The target was an archaeal protein containing a DUF3368 domain, and its partner was a helical minibinder of 88 residues.

Target sequence: MRILIDSSTLIALAKIGELGILKRIFGTIHITTKIKDEILKSDSPEEEIIKEALDTWIQVLDFKGEPVELRKYGLDLGEASLFLVASSNDRLIINESNARRFAESKGLRYTGLIGLLVAAVKTNKIPNEGAIEILNKLAKGDFRISSDLYIWARTEITKSNT

Starting binder sequence: DEDTENLIEMYDIMQEMMEAMDEEVEKVKKKNKKITKDVLEKIYNDILSYKKDFFEKFKKDEGKKFLYKELKKQSKKFLKNYEKKYGV

The predicted pose of the binder on its target:
Amino acid sequence: MRILIDSSTLIALAKIGELGILKRIFGTIHITTKIKDEILKSDSPEEEIIKEALDTWIQVLDFKGEPVELRKYGLDLGEASLFLVASSNDRLIINESNARRFAESKGLRYTGLIGLLVAAVKTNKIPNEGAIEILNKLAKGDFRISSDLYIWARTEITKSNT
Amino acid sequence: DEDTENLIEMYDIMQEMMEAMDEEVEKVKKKNKKITKDVLEKIYNDILSYKKDFFEKFKKDEGKKFLYKELKKQSKKFLKNYEKKYGV
Repeated sequence: MRILIDSSTLIALAKIGELGILKRIFGTIHITTKIKDEILKSDSPEEEIIKEALDTWIQVLDFKGEPVELRKYGLDLGEASLFLVASSNDRLIINESNARRFAESKGLRYTGLIGLLVAAVKTNKIPNEGAIEILNKLAKGDFRISSDLYIWARTEITKSNT
Repeated sequence: DEDTENLIEMYDIMQEMMEAMDEEVEKVKKKNKKITKDVLEKIYNDILSYKKDFFEKFKKDEGKKFLYKELKKQSKKFLKNYEKKYGV
């Protein structure tokens, strides 16, 4: 099963220095050539962290078709490129409501970053305290988390496994 | 592995339901309407209906039956927490 990730998830985790949790949870993740190009054109501090991962544990997929044709569904070009390569055996890590609705309409598996973080704690991939730190760093940055979602995630992370 | 994927699915459904609830509550607020118990219950039931196929998938799979029970438990707490938040 391939794990396909959008640029916003990679950038958000790289900005807080926690890109490595994806390797810990999944081992290998996949992006498209479109997403790679978008990230490398940003000229941002997190670009170097992502470049190092691209040499080792992030795989790049080529795609066929025109991402621009999917923008009518409210998808950006990076997201559209993921859907051009995705199959029923893949799981997409996507957070935007339009992208999640499109994935559901195509019968594709998808997961948001916050739900993934909680699940990683419950499966002992990440310790509770580390996950709280990641959640707090995400909430302070550009990643959108509602107060209710933050409270729920924090509660589930700190809850005993019994 | 299988346990990780099952928990990912369960917690993602909870995330989606909370985000959908937040969006629909904001639409009601933009119309200058009060957030009542009936409004919250209608939104919640609409969200459950939309996610019915996911709930049935867990219910029918013997290996996922405990996830179905936890998902039901979380869904009931979810509605109760919103009713408490709005004092209804």

The site was a largely helical surface, where the target's nonpolar A119, L149 and W152 and a stretch of backbone from G112 to G115 lay among charged residues such as R91, R100 and D148. The binder met it mainly with helix 1, flanked by helices 2 and 3. All structures and binding effects described here came from computation, not measurement. Each candidate carried replacements in the binder and was compared with the baseline, the best design up to that point.

## Candidate 1: D22->E

D22, in helix 1, hydrogen-bonded to the target's S146 and lay near its similarly charged D148. The D22->E variant was predicted to bind about as tightly as the baseline and was not kept. The longer glutamate preserved both the hydrogen bond and the potential repulsion, which probably left the balance unchanged.

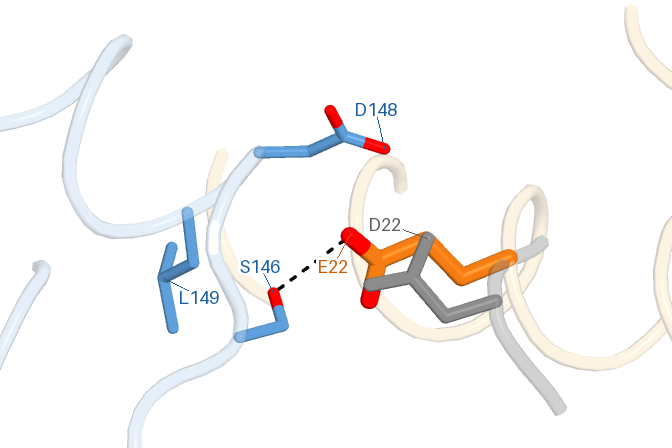
D22->E beside target S146, D148 and L149, with the old side chain gray, the new one orange and target residues blue. In every panel, a dashed line is a polar contact in that particular model; only those that persist from model to model count as bonds in the text.

## Candidate 2: Q15->M + E16->D

In helix 1, Q15 touched the target's G112, I114 and L149 and hydrogen-bonded to its G115 backbone. E16 formed a salt bridge with target R100 and a hydrogen bond with Y110, close to the acidic E104. With both replacements, predicted affinity decreased, and the pair was dropped. No reliable bound structure emerged. Methionine lacks glutamine's amide and aspartate has a shorter reach than glutamate, so either could have been responsible.

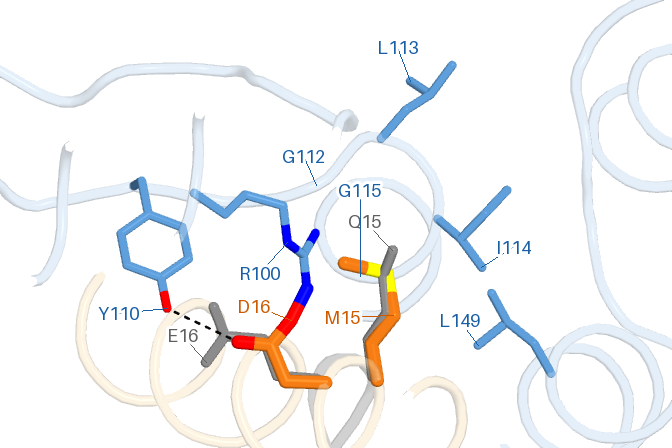
Q15->M + E16->D near target R100, Y110, G115 and L149.

## Candidate 3: K85->Y

K85, in helix 3, rested against the target's D148 and formed a salt bridge with it. The K85->Y variant was expected to lose affinity and was set aside. Its placement on the target was uncertain, but removing a positive charge from beside an aspartate was a plausible cause.

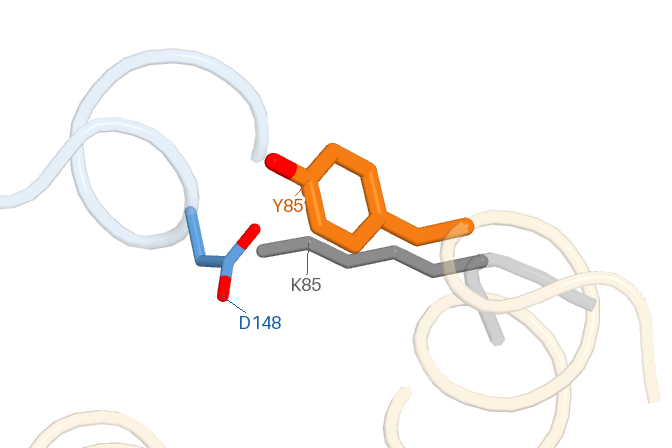
K85->Y next to target D148.

## Candidate 4: Q15->H + D22->N

Q15 was hydrogen-bonded to the target's G115 backbone, and D22 to its S146. This variant was predicted to bind far less tightly than the baseline and was discarded. The complex could not be modelled with confidence. A rigid histidine ring may have been unable to reach the backbone as glutamine did, although the effect could not be separated from that of D22->N.

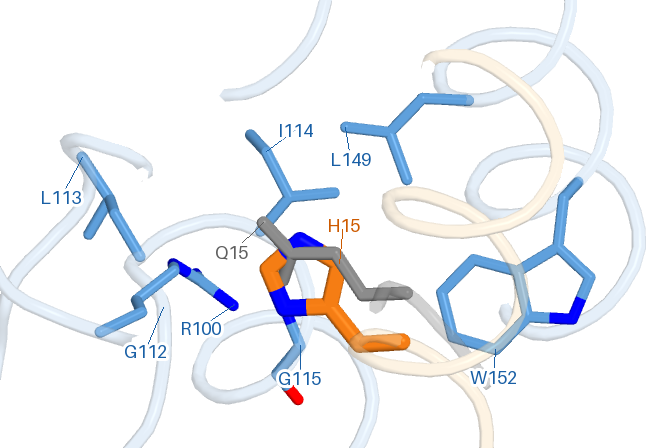
Q15->H among target G112, I114, G115 and L149.

## Candidate 5: F54->Y

F54, in helix 2, only grazed the target's E104. After F54->Y, computed affinity held, and the baseline stood. Tyrosine made equally marginal contact, suggesting that its added hydroxyl found no useful partner.

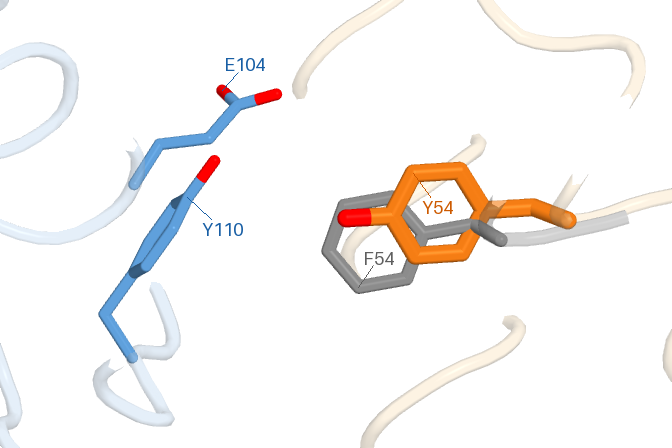
F54->Y near target E104 and Y110.

## Candidate 6: T4->E

T4, near the start of helix 1, leaned on the target's T123. The T4->E variant was predicted to gain affinity and became the baseline. Glutamate retained that contact, while the binder's Y82 lost a hydrogen bond to target D148. These contacts did not explain the gain, though attraction to the target's nearby K125 may have contributed.

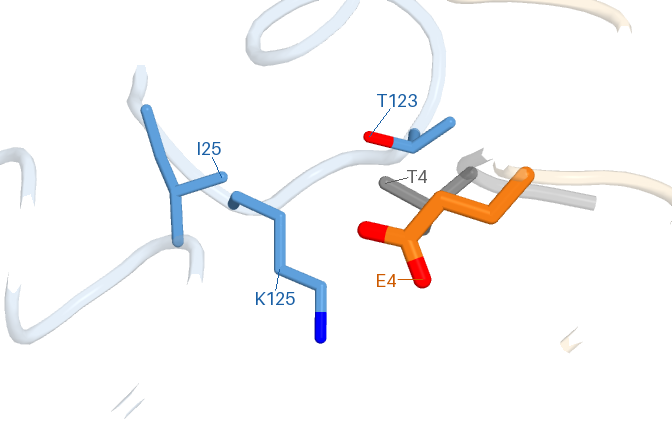
T4->E near target I25, T123 and K125.

## Candidate 7: Q15->M + E70->D

In the new baseline, Q15 hydrogen-bonded to the backbone of both target I114 and G115. E70, in helix 3, sat near the target's negatively charged E156. The variant was modelled as binding less tightly than the baseline and was not adopted. Methionine occupied much the same place without the hydrogen bonds, D70 still faced a like charge, and the binder's Y11 lost touch with target G115. The missing amide was the likelier cause, but it was not tested alone here.

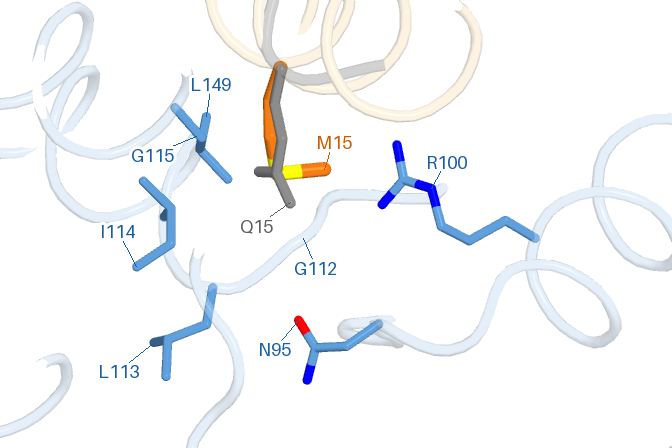
Q15->M among target G112, I114, G115 and L149.

## Candidate 8: I8->Y + Q74->I

I8, in helix 1, nestled among the target's R91, T111, L116 and A119. Q74, in helix 3, hydrogen-bonded to target W152 and E156. As a result of these replacements, predicted affinity fell sharply, and neither was retained. The model gave no dependable arrangement of the two proteins. Tyrosine may have been too bulky for the space, and isoleucine could not supply glutamine's hydrogen bonds; either or both may have mattered.

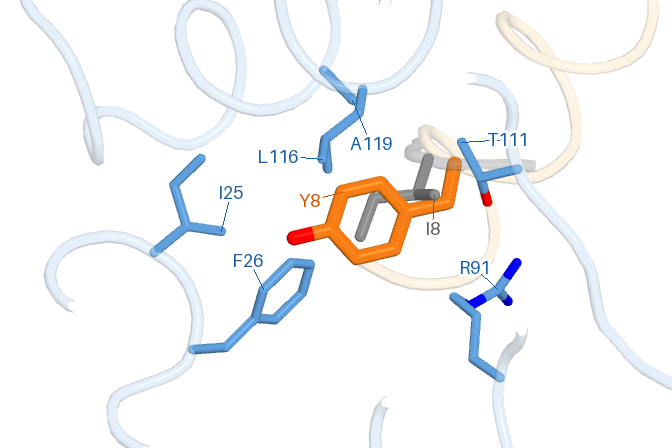
I8->Y among target R91, T111, L116 and A119.

## Candidate 9: M18->I

M18, in helix 1, lay against the target's L149 and W152. The M18->I variant was expected to gain substantially in affinity and became the baseline, with E4 carried along. Isoleucine kept both contacts and also touched target D148. Its compact, branched side chain may have fitted this nonpolar patch more closely, with less flexibility to surrender on binding than methionine.

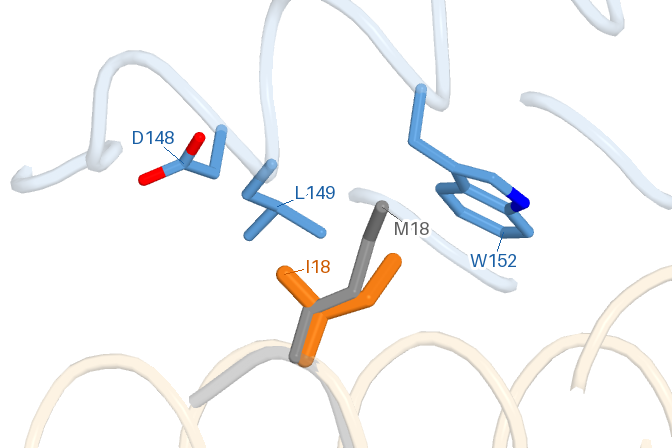
M18->I against target D148, L149 and W152.

## Candidate 10: Q15->I

Q15 touched the target's G112 and L149 and still bonded to its I114 and G115 backbone. The Q15->I variant was predicted to bind much less tightly than the baseline, so glutamine stayed. Isoleucine contacted only target L149 and W152. The binder's L7, I8 and Y11 lost contact with target T123, L116 and G115, respectively, although binder E19 gained a salt bridge to R100. This single replacement suggested that the amide anchored helix 1 to the target backbone, consistent with the earlier methionine and histidine candidates.

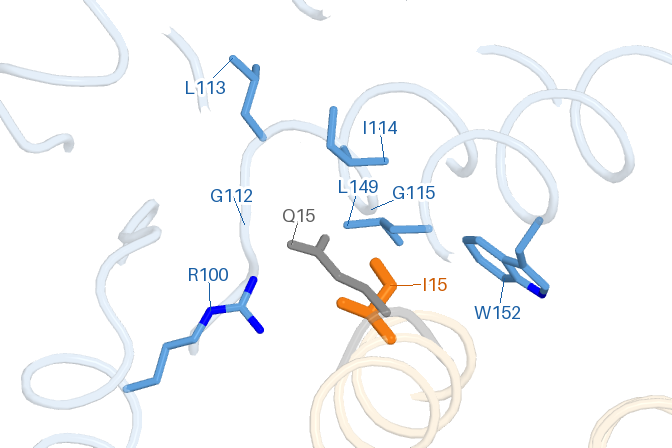
Q15->I near target I114, G115, L149 and W152.

## Candidate 11: E9->I

E9, in helix 1, formed a salt bridge with the target's R91. With E9->I, predicted affinity was essentially unchanged, and the replacement was not kept. Isoleucine merely brushed R91, and the binder's E5 lost contact with target M1. The bridge apparently added little, as is common for ion pairs exposed to water.

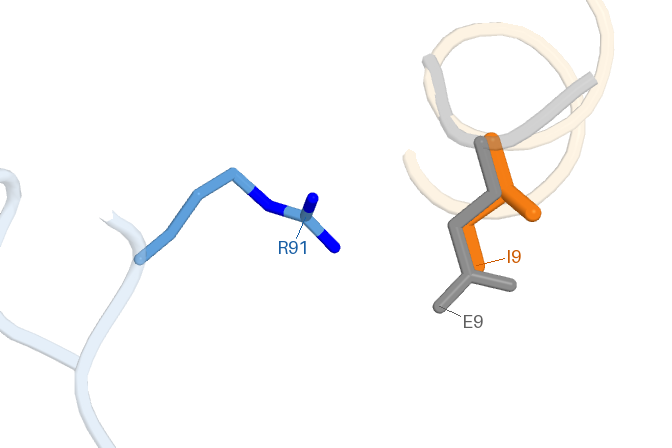
E9->I beside target R91.

## Candidate 12: L7->I + D12->G

In helix 1, L7 touched the target's T123, while D12 formed a salt bridge with target R100, touched T111 and hydrogen-bonded to the G112 backbone. The variant was predicted to gain affinity, and both replacements entered the baseline. I7 reached target A119 as well as T123, whereas G12 made only faint contact with T111 and G115.

The binder's E16 lost its bridge to target R100 but settled against Y110, and binder E19 and E23 gained bridges to R100 and R101, respectively. Closer packing at position 7 or the room freed at position 12 may have helped, but neither replacement was tested alone.

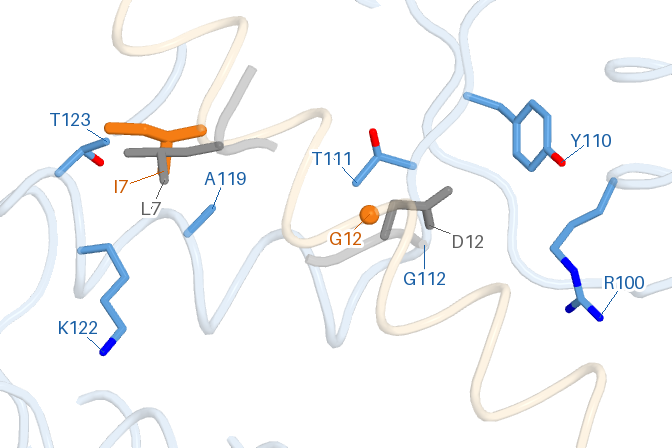
L7->I + D12->G near target R100, T111, G112, A119 and T123.

## Candidate 13: D46->E

D46, in helix 2, had no persistent contact with the target. The D46->E variant was computed to bind about as tightly as the baseline and was passed over. Glutamate also stayed clear of the target, so little effect was to be expected from an exchange that conserved charge.

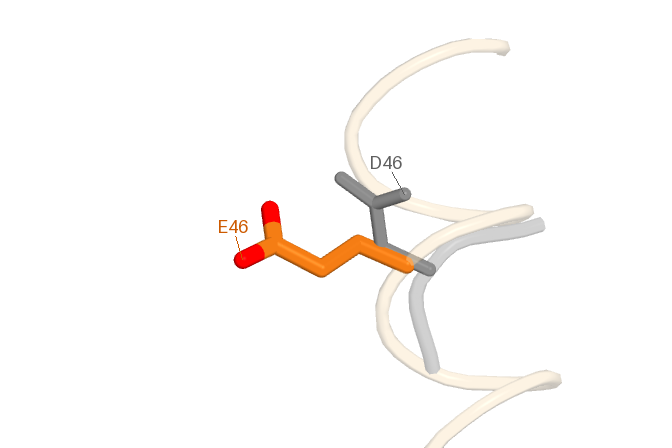
D46->E, with no target residue near enough to draw.

## Candidate 14: E19->N

E19, in helix 1, touched the target's L149 and formed a salt bridge with its R100. Following E19->N, modelled affinity held, and the baseline was retained. Asparagine kept only an uncharged contact with R100. The binder's E16 regained its bridge to that arginine while losing its hydrogen bond to target Y110, so one acid may have substituted for another.

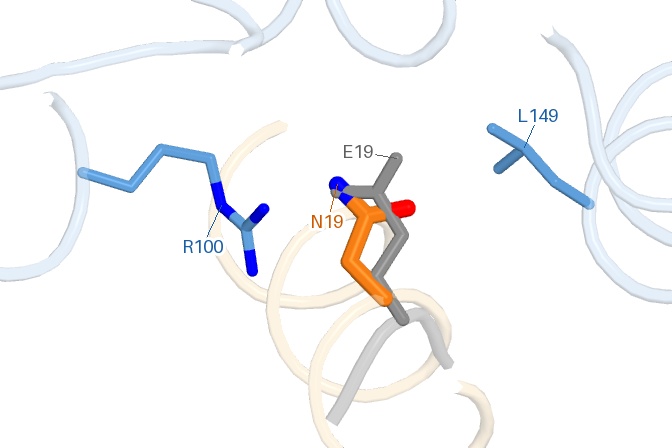
E19->N beside target R100 and L149.

## Candidate 15: K27->E

K27, farther along helix 1, made no lasting contact with the target. The K27->E variant was expected to keep the baseline's affinity and was not carried forward. Glutamate found no partner either, probably because this position lay too far from the site for a charge reversal to matter.

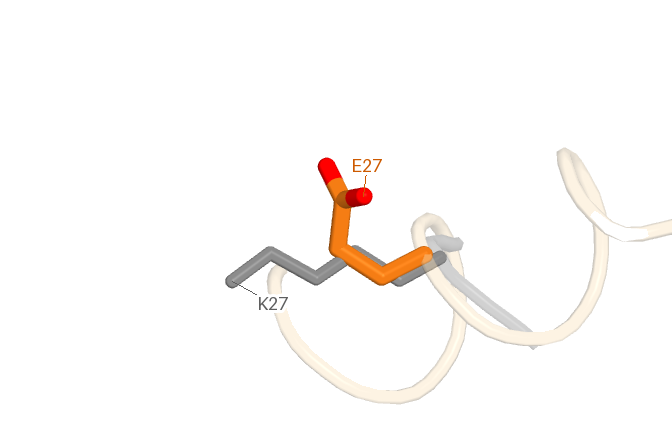
K27->E, with no target residue within drawing range.

## Candidate 16: E5->D

E5, in helix 1, touched the target's M1 and formed a salt bridge with its R91. The E5->D variant was predicted to bind about as tightly as the baseline, which remained in place. Aspartate kept the M1 contact and exchanged the bridge for a backbone hydrogen bond with R91. Binder D22 came against target D148, while binder Y50 left target E104. These small changes may have offset one another.

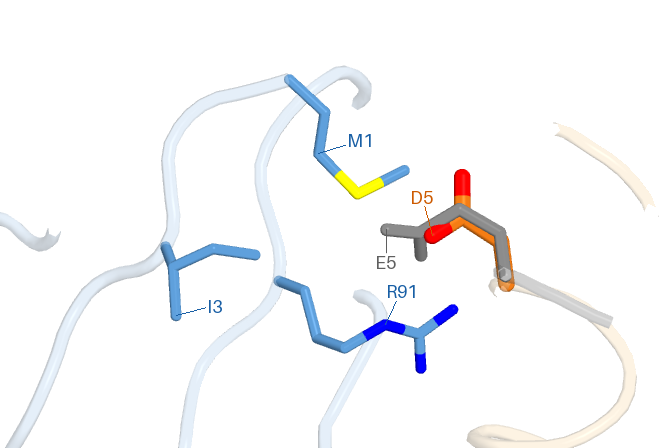
E5->D near target M1, I3 and R91.

## Candidate 17: E23->I

E23, in helix 1, formed salt bridges with the target's R100 and R101. After E23->I, computed affinity stayed about level, and the replacement was not adopted. Isoleucine had no regular target contact, while binder D22 again moved against target D148. As with E9, these peripheral bridges seemed dispensable.

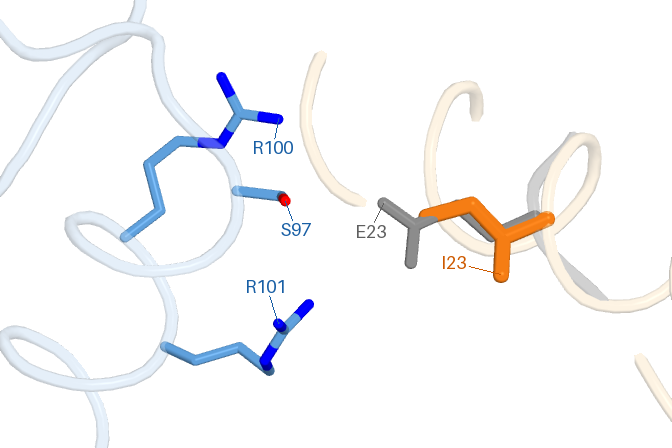
E23->I near target S97, R100 and R101.

## What the predictions favored

The best design was candidate 12, which carried T4->E + L7->I + D12->G + M18->I and was predicted to bind far more tightly than the starting binder.

Final binder sequence: DEDEENIIEMYGIMQEMIEAMDEEVEKVKKKNKKITKDVLEKIYNDILSYKKDFFEKFKKDEGKKFLYKELKKQSKKFLKNYEKKYGV

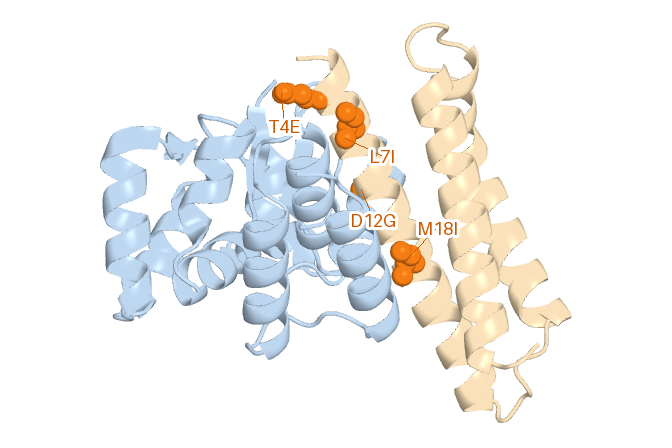
The final complex, with the target pale blue, the binder pale orange and side chains that differ from the start shown as orange spheres.

The predictions favored a nonpolar face on helix 1 surrounding a polar anchor. Glutamine at binder position 15 bonded to the target's I114 and G115 backbone, and isoleucine at 18 covered its L149 and W152. Binder I7, I8 and Y11 gathered around target A119, and M14 met W152, although Y11 and M14 were never varied. Glycine at 12 was favored only in combination with I7.

Around this core, the models favored glutamate at binder position 4, which bridged to target K125 in the final complex, and lysine at 85 opposite target D148. Salt bridges from binder positions 5, 9, 19 and 23 could each be given up with little predicted cost. The changes to avoid were replacing Q15, exchanging K85 for tyrosine, and combining a bulky ring at position 8 with a nonpolar side chain at 74.